The starting design is a 93-residue minibinder against a PepSY domain-containing protein from Pseudomonadota.

Target sequence: MKHLALILALLASPAWADRADHDRARRALEAGEILPLSEILQAAEAARPGRVIELELERDDGRWIYELELVARDGQLYEMEIDAATGTVLEIEREGDD

Starting binder: DYIVLTVIAKLRTPSKVRIVKVDIYIKESVTNPDEIAQRILLFVFFKLIQTPSETSEEDLKKIQTEGLKKFIKEQGLEDQVTDVDVEVKIIPQ

Predicted starting complex, target first:
Amino acid sequence: MKHLALILALLASPAWADRADHDRARRALEAGEILPLSEILQAAEAARPGRVIELELERDDGRWIYELELVARDGQLYEMEIDAATGTVLEIEREGDD
Amino acid sequence: DYIVLTVIAKLRTPSKVRIVKVDIYIKESVTNPDEIAQRILLFVFFKLIQTPSETSEEDLKKIQTEGLKKFIKEQGLEDQVTDVDVEVKIIPQ
């Protein structure tokens, strides 16, 4: 009883949540549940040719999402969201359009 | 004579976001600077996801800088990339 309560308290800490989420991301990549970044960059290039300058991986609503910022050939900045598991482009917005 | 390209990798976890920014100094004579920047971004992100979440800003900057310089040497890029400047921020949320 006493040891179970201590274990549960440790599992509730912010540091544990960060470690758990980070470990989940790393394992998802290693297991192939999220695509290699090289494939994500290929999907981004196919959707909007340009140079990716910023990349973020985050978990949203149980899904892994890559958020990219790129400089397109016309010199404009675009933001792109890509489903990390499938490489599906979910959104493309010119920076400043929302 | 060089150009500077900047790449940024971020990894968001419940209590914070870890941000690694790299300024890449590339000789003007290089014909494929965007490709070099993309290869460096791939390396930086991979290193970030492998670095434990509790790593300090100071240690993360050291890990990234040392790893990136080794990567540049191993990839034969020393004659094209003259310098890299790594900045790290860990922002609570």

The binder's first strand pairs with the target's Ile53 to Leu57, while binder Lys10 and Arg12 form salt bridges with target Glu54, Glu56 and Glu58. Its helix sets Phe45 against target Leu37, Leu55, Leu57 and Tyr66, and Ile49 against target Ala25, Arg26 and Leu29. All structures and binding effects here are computed, not measured. Each round mutates the baseline, the best design so far.

## Round 1: positions 14 and 49

Pro14 to Arg and Ile49 to Asp make the modelled interface deteriorate sharply. Pro14 lay against target Ala17, Asp18 and Asp21, and Ile49 against a largely nonpolar patch. No reliable pose emerges, so the cost of burying a charge at 49 is only a plausible explanation.

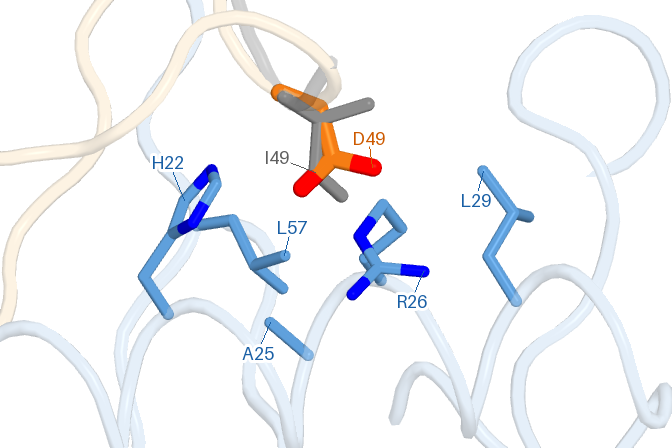
Ile49 to Asp, overlaid on the earlier pose near target Ala25 and Leu29, with the old side chain gray, the new orange and target residues blue. Only one of the repeated predictions is pictured each time, with dashes for its possible hydrogen bonds; the text follows the consensus of the predictions, so the two can differ.

## Round 2: positions 45 and 49

With Phe45 to Asp and Ile49 to Arg, the modelled interface deteriorates severely. Again the binder cannot be placed with confidence. Both original side chains touched target leucines, which probably offer charged groups nothing in exchange for shedding water.

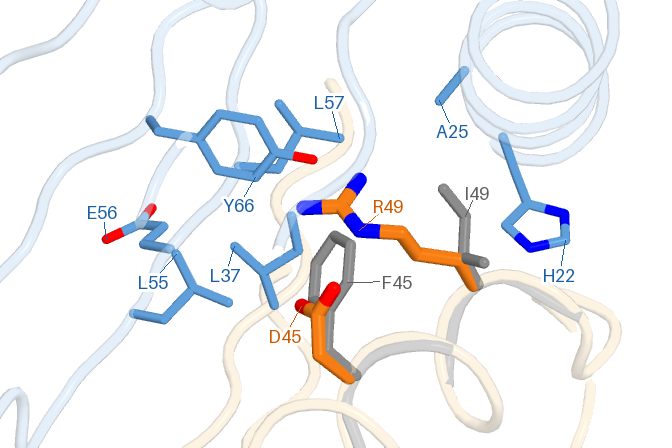
Phe45 to Asp and Ile49 to Arg, overlaid on the earlier pose near target Ala25, Leu37 and Leu55.

## Round 3: positions 8 and 50

Ile8 to Val and Gln50 to Met improve the modelled interface. Val8 keeps the backbone hydrogen bonds to target Ile53 and Leu55. Where glutamine only grazed the target, Met50 lies against its Arg26 and Glu30, a likely source of the gain. Both mutations enter the baseline.

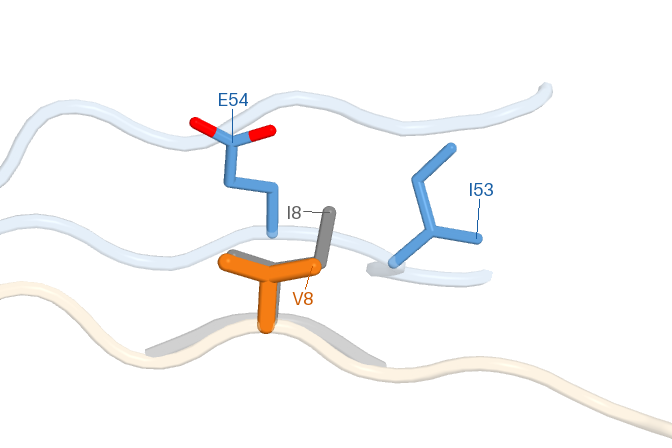
Ile8 to Val beside target Ile53 and Glu54.

## Round 4: positions 11 and 34

After Leu11 to Tyr and Asp34 to Asn, the modelled interface deteriorates. Tyr11 adds hydrogen bonds to target Asp21, but neutral Asn34 loses the salt bridge to target Arg51. Binder Arg12 and Thr13 also lose contacts, suggesting that the ring disturbs its neighbors.

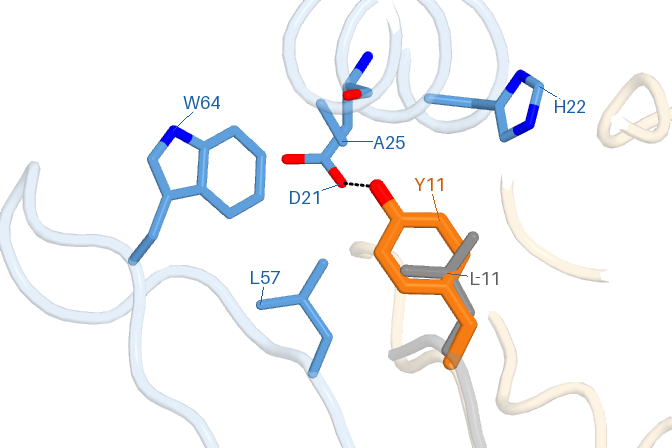
Leu11 to Tyr among target Asp21, His22 and Leu57.

## Round 5: positions 8 and 16

Val8 to Asn comes with Lys16 to Tyr, and the modelled interface deteriorates. Both positions keep their contacts, leaving the cause unclear. Asparagine may suit the strand less well than valine, and tyrosine removes a positive charge beside target Asp18.

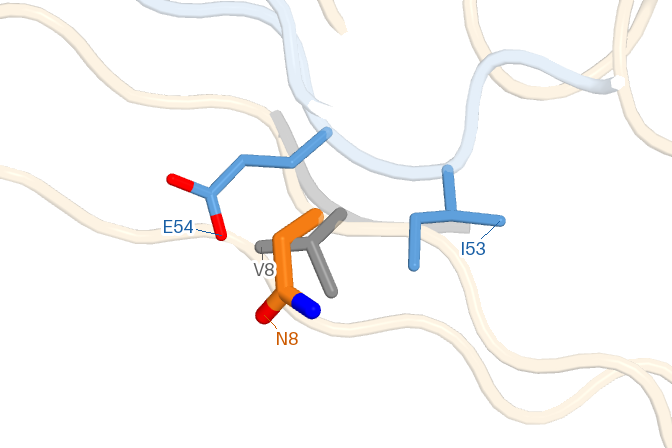
Val8 to Asn beside target Ile53 and Glu54.

## Round 6: positions 34 and 45

Asp34 to Arg and Phe45 to Leu leave the modelled interface about the same, so the baseline stands. Leu45 loses target Leu57 but covers the rest of the hydrophobic patch. Arg34 gives up the salt bridge to target Arg51, suggesting that neither bridge nor aromatic ring is essential.

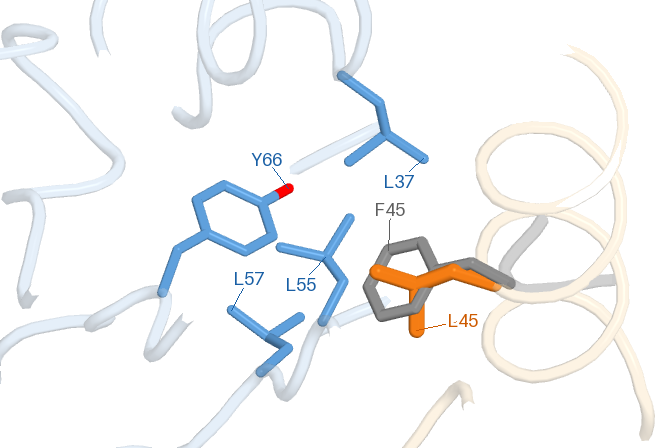
Phe45 to Leu among target Leu37, Leu55, Leu57 and Tyr66.

## Round 7: positions 12 and 54

Mutating Arg12 to Glu and Glu54 to Tyr causes the modelled interface to deteriorate. Position 12 trades salt bridges to target Glu56 and Glu58 for probable repulsion. Binder Tyr54 also loses the bridge that glutamate made to target Arg19.

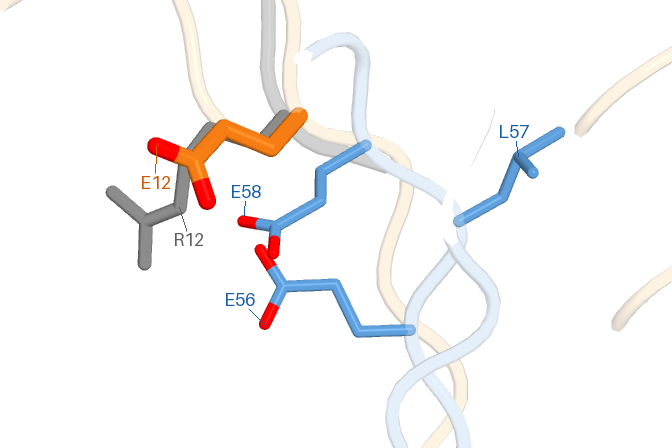
Arg12 to Glu beside target Glu56 and Glu58.

## Round 8: positions 5, 9 and 34

Under Leu5 to Thr, Ala9 to Tyr and Asp34 to Glu, the modelled interface deteriorates greatly. Thr5 remains peripheral, Tyr9 gains contact with target Leu55, and Glu34 leaves target Arg51. Binder Arg12 loses its backbone bond to target Leu57, so the bulky tyrosine may be prying the strands apart.

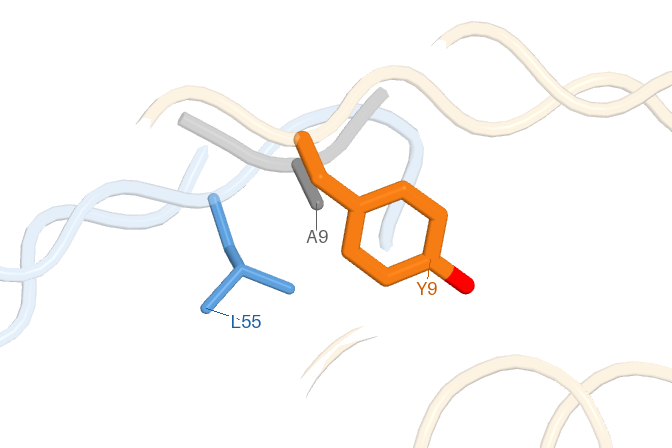
Ala9 to Tyr next to target Leu55.

## Round 9: positions 14 and 49

With Pro14 to Asp and Ile49 to Leu, the modelled interface holds roughly steady, and neither is kept. Asp14 gains a backbone hydrogen bond to target Asp21 but brings like charges together. Leu49 shifts from target Arg26 to Ala25, suggesting that another aliphatic side chain fits here.

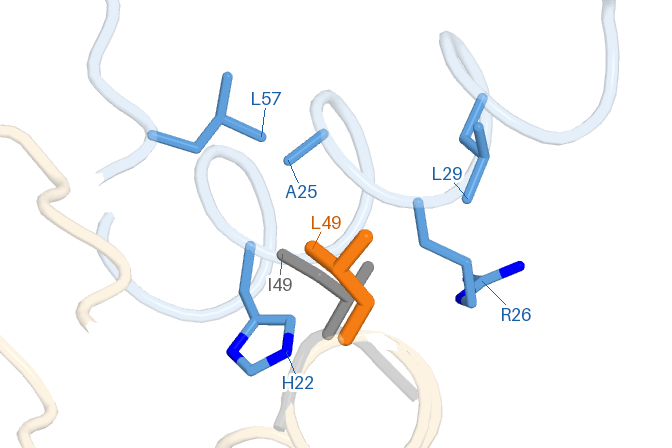
Ile49 to Leu near target His22, Ala25 and Arg26.

## Round 10: positions 45 and 46

Phe45 to Met and Phe46 to Glu bring an improvement in the modelled interface. Met45 retains target Leu37, Leu55 and Leu57 but loses Tyr66, while Glu46 largely withdraws from target Leu29. Binder Leu41 and Ile49 gain contacts, so removing the rings may let the helix settle. Both mutations are carried forward.

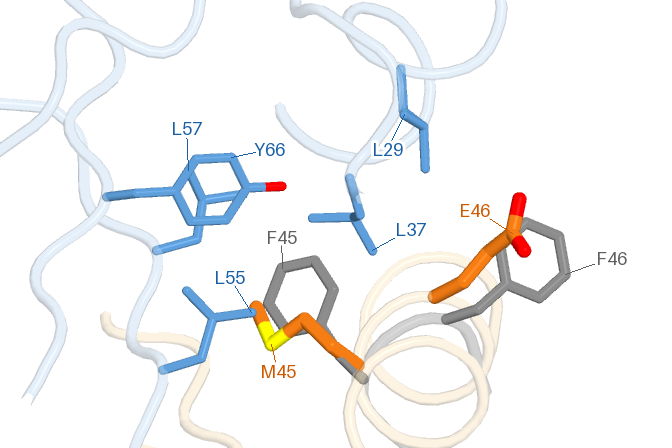
Phe45 to Met and Phe46 to Glu near target Leu29, Leu37 and Leu55.

## Round 11: positions 38 and 49

Gln38 to Tyr and Ile49 to His make the modelled interface deteriorate markedly. Position 38 still touches target Leu41, but His49 loses target Ala25 and Arg26. A polar ring probably fits this patch poorly, consistent with the earlier charged replacements.

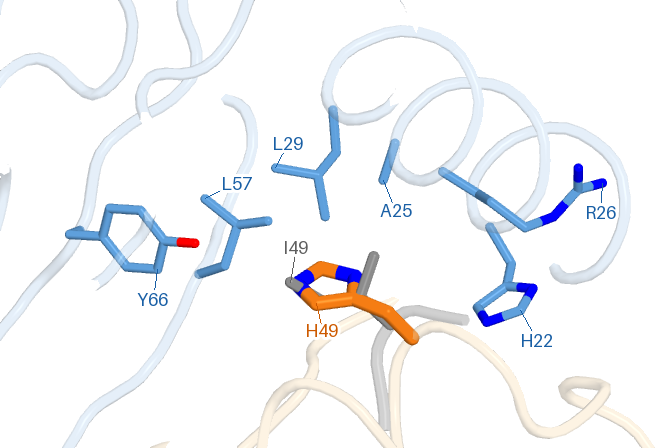
Ile49 to His among target Ala25, Arg26 and Leu29.

## Round 12: positions 28, 42 and 53

Given Glu28 to Lys, Leu42 to Gly and Ser53 to Ala, the modelled interface improves. The direct contacts do not explain why: Lys28 has no lasting partner, Gly42 surrenders packing against target Leu37 and Leu41, and Ala53 keeps target Arg19 and His22. Elsewhere, binder Pro14 and Ser15 regain contacts with target Asp18. All three mutations join the baseline.

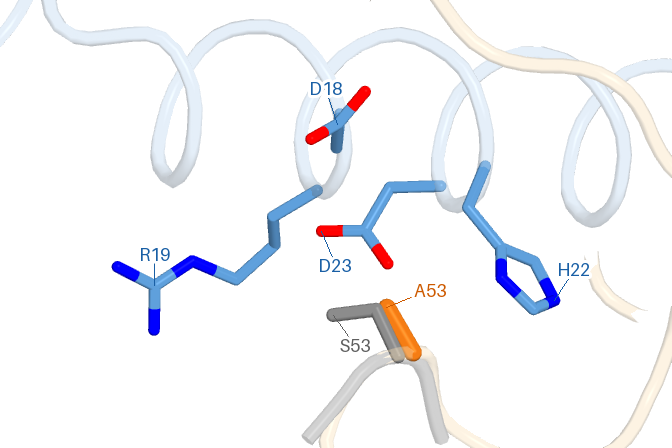
Ser53 to Ala beside target Arg19 and His22.

## Round 13: positions 6, 12 and 50

Thr6 to Phe, Arg12 to Phe and Met50 to Asp produce a large deterioration in the modelled interface. Position 6 stays marginal, but Phe12 cannot form the salt bridges to target Glu56 and Glu58. Asp50 abandons methionine's packing and sits near target Glu30, probably repelling it.

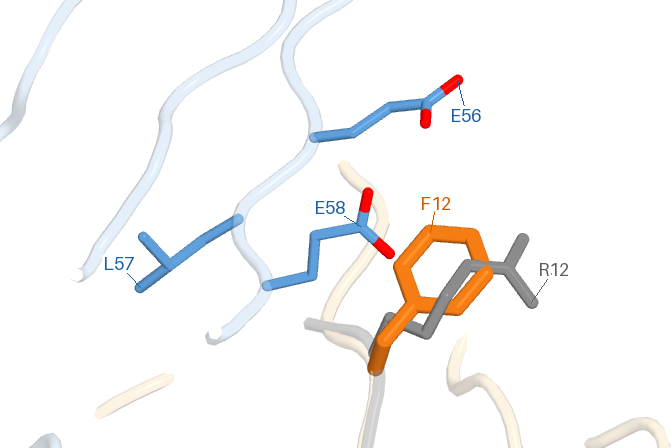
Arg12 to Phe beside target Glu56 and Glu58.

## Round 14: positions 16 and 38

Following Lys16 to His and Gln38 to Trp, the modelled interface deteriorates. His16 hydrogen-bonds to target Asp18. Trp38 adds contact with target Leu41 and Ala44 and moves its hydrogen bond from target Val52 to Gly50. These contacts offer no clear cause, and show that touching more need not help.

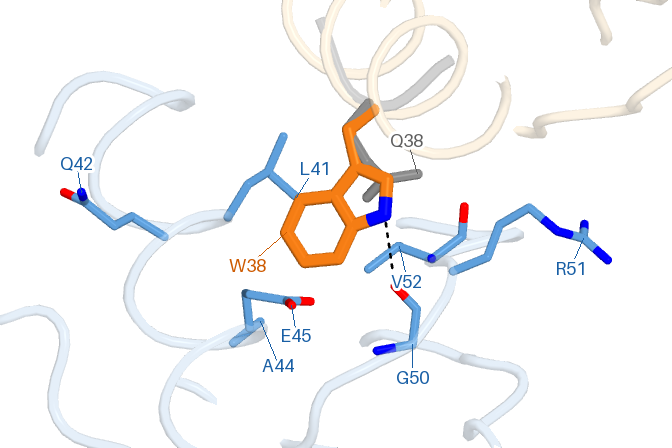
Gln38 to Trp among target Leu41, Ala44, Gly50 and Val52.

## Round 15: positions 46 and 50

Glu46 to Leu is paired with Met50 to Ser, and the modelled interface deteriorates. In the current baseline, Glu46 hydrogen-bonds to the backbone of target Leu37, which a leucine side chain cannot do. Serine seems too short to replace methionine against target Arg26, Leu29 and Glu30.

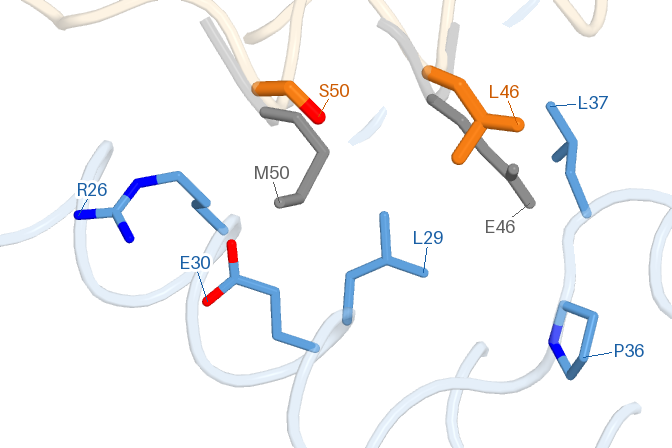
Glu46 to Leu and Met50 to Ser near target Arg26, Leu29 and Leu37.

## Round 16: positions 9, 10 and 18

With Ala9 to Glu, Lys10 to Ala and Arg18 to Val, the modelled interface deteriorates steeply. Ala10 preserves the backbone pairing but loses the salt bridge to target Glu54, and Val18 no longer reaches target His22. Glu9 makes little contact. Each change makes the binder more negative, which probably disfavors this acidic surface.

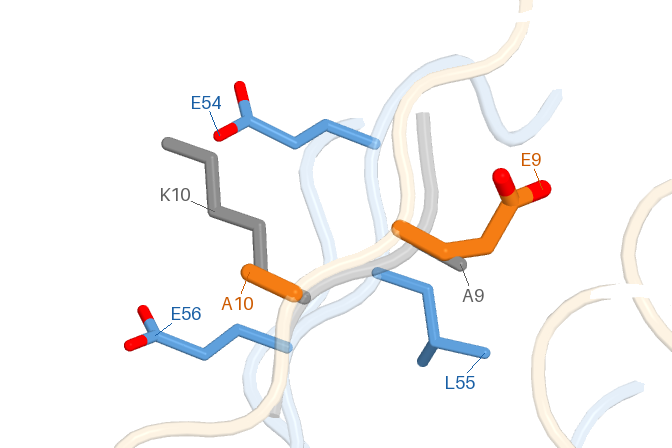
Lys10 to Ala and Ala9 to Glu opposite target Glu54, Leu55 and Glu56.

## Round 17: positions 11, 34 and 38

Leu11 to Val, Asp34 to Asn and Gln38 to Met cause the modelled interface to deteriorate. Val11 loses target His22 and only brushes target Leu57. Asn34 exchanges the salt bridge to target Arg51 for a hydrogen bond, and Met38 drops the bond to target Val52. Any of these could contribute.

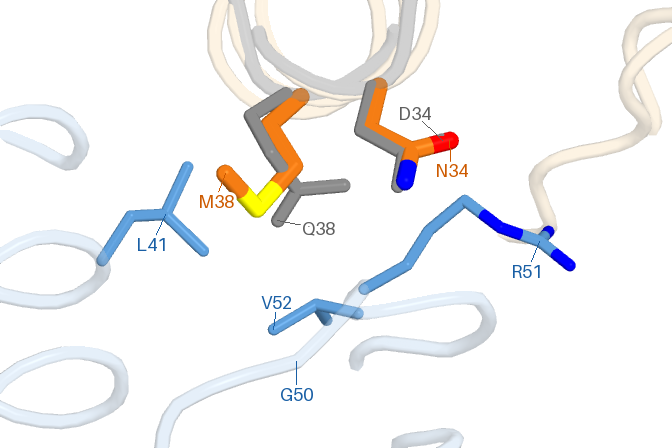
Gln38 to Met and Asp34 to Asn near target Arg51 and Val52.

## Round 18: positions 8, 10 and 53

After Val8 to Leu, Lys10 to Arg and Ala53 to Gln, the modelled interface deteriorates strongly. Leu8 and Arg10 keep their partners, and Gln53 shifts from target Arg19 to Asp18. However, binder Arg12 loses its backbone bond to target Leu57 and its bridge to Glu58, so the added bulk may displace the strand's end.

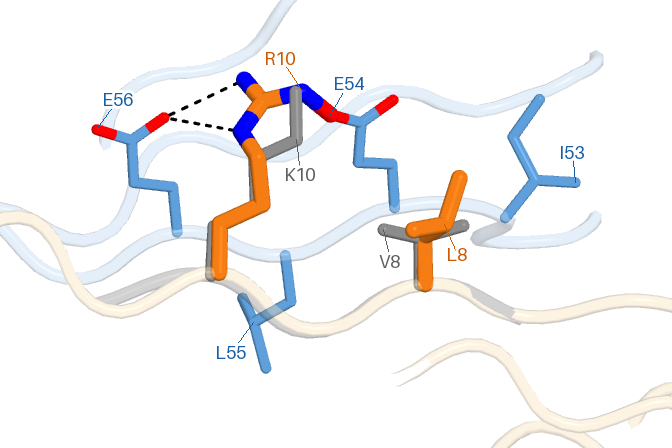
Lys10 to Arg and Val8 to Leu along target Ile53 to Glu56.

## Round 19: positions 18 and 41

Arg18 to Lys and Leu41 to Pro leave the modelled interface essentially unchanged, and neither is adopted. Lys18 adds a hydrogen bond to target His22, and Pro41 still touches target Val52 and Leu55. Binder Gln38 loses its hold on target Val52, perhaps because proline distorts the helix.

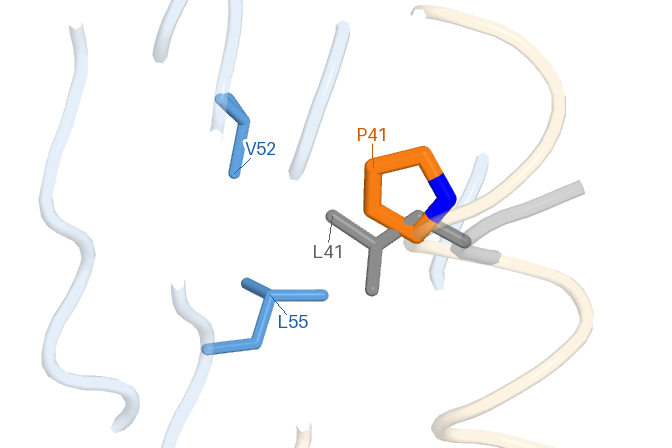
Leu41 to Pro beside target Val52 and Leu55.

## What the target wants

The best design combines Ile8 to Val, Glu28 to Lys, Leu42 to Gly, Phe45 to Met, Phe46 to Glu, Gln50 to Met and Ser53 to Ala. Its interface is confidently modelled and predicted to be far better than the starting one.

Final binder: DYIVLTVVAKLRTPSKVRIVKVDIYIKKSVTNPDEIAQRILGFVMEKLIMTPAETSEEDLKKIQTEGLKKFIKEQGLEDQVTDVDVEVKIIPQ

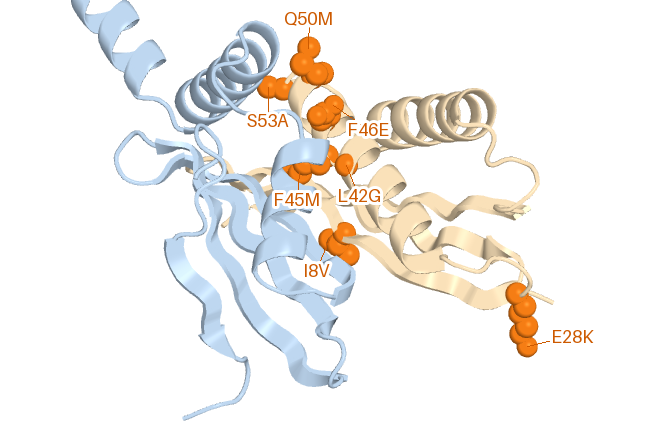
The final complex, with the target pale blue, the binder pale orange and the mutated side chains as orange spheres.

Because mutations always came in groups, preferences at single positions are inferences. The predictions favor a strand whose positions 8, 10 and 12 pair with the target's backbone. It carries a compact, beta-branched residue at 8, leucine at 11, and Lys10 and Arg12 facing the target's glutamates. Just beyond, binder Thr13 and Ser15 hydrogen-bond to target Asp18.

On the helix, the predictions favor a hydrophobic residue at 45, which need not be aromatic, and isoleucine or leucine at 49. Methionine at 50 reaches target Arg26, Leu29 and Glu30, while binder Gln38 and Glu46 supply hydrogen bonds to the target's backbone.

The modelled outcomes argue against charge at 45, polar residues at 49, short polar residues at 50, loss of the positive charges at 10 and 12, and added bulk that loosens the strand pairing.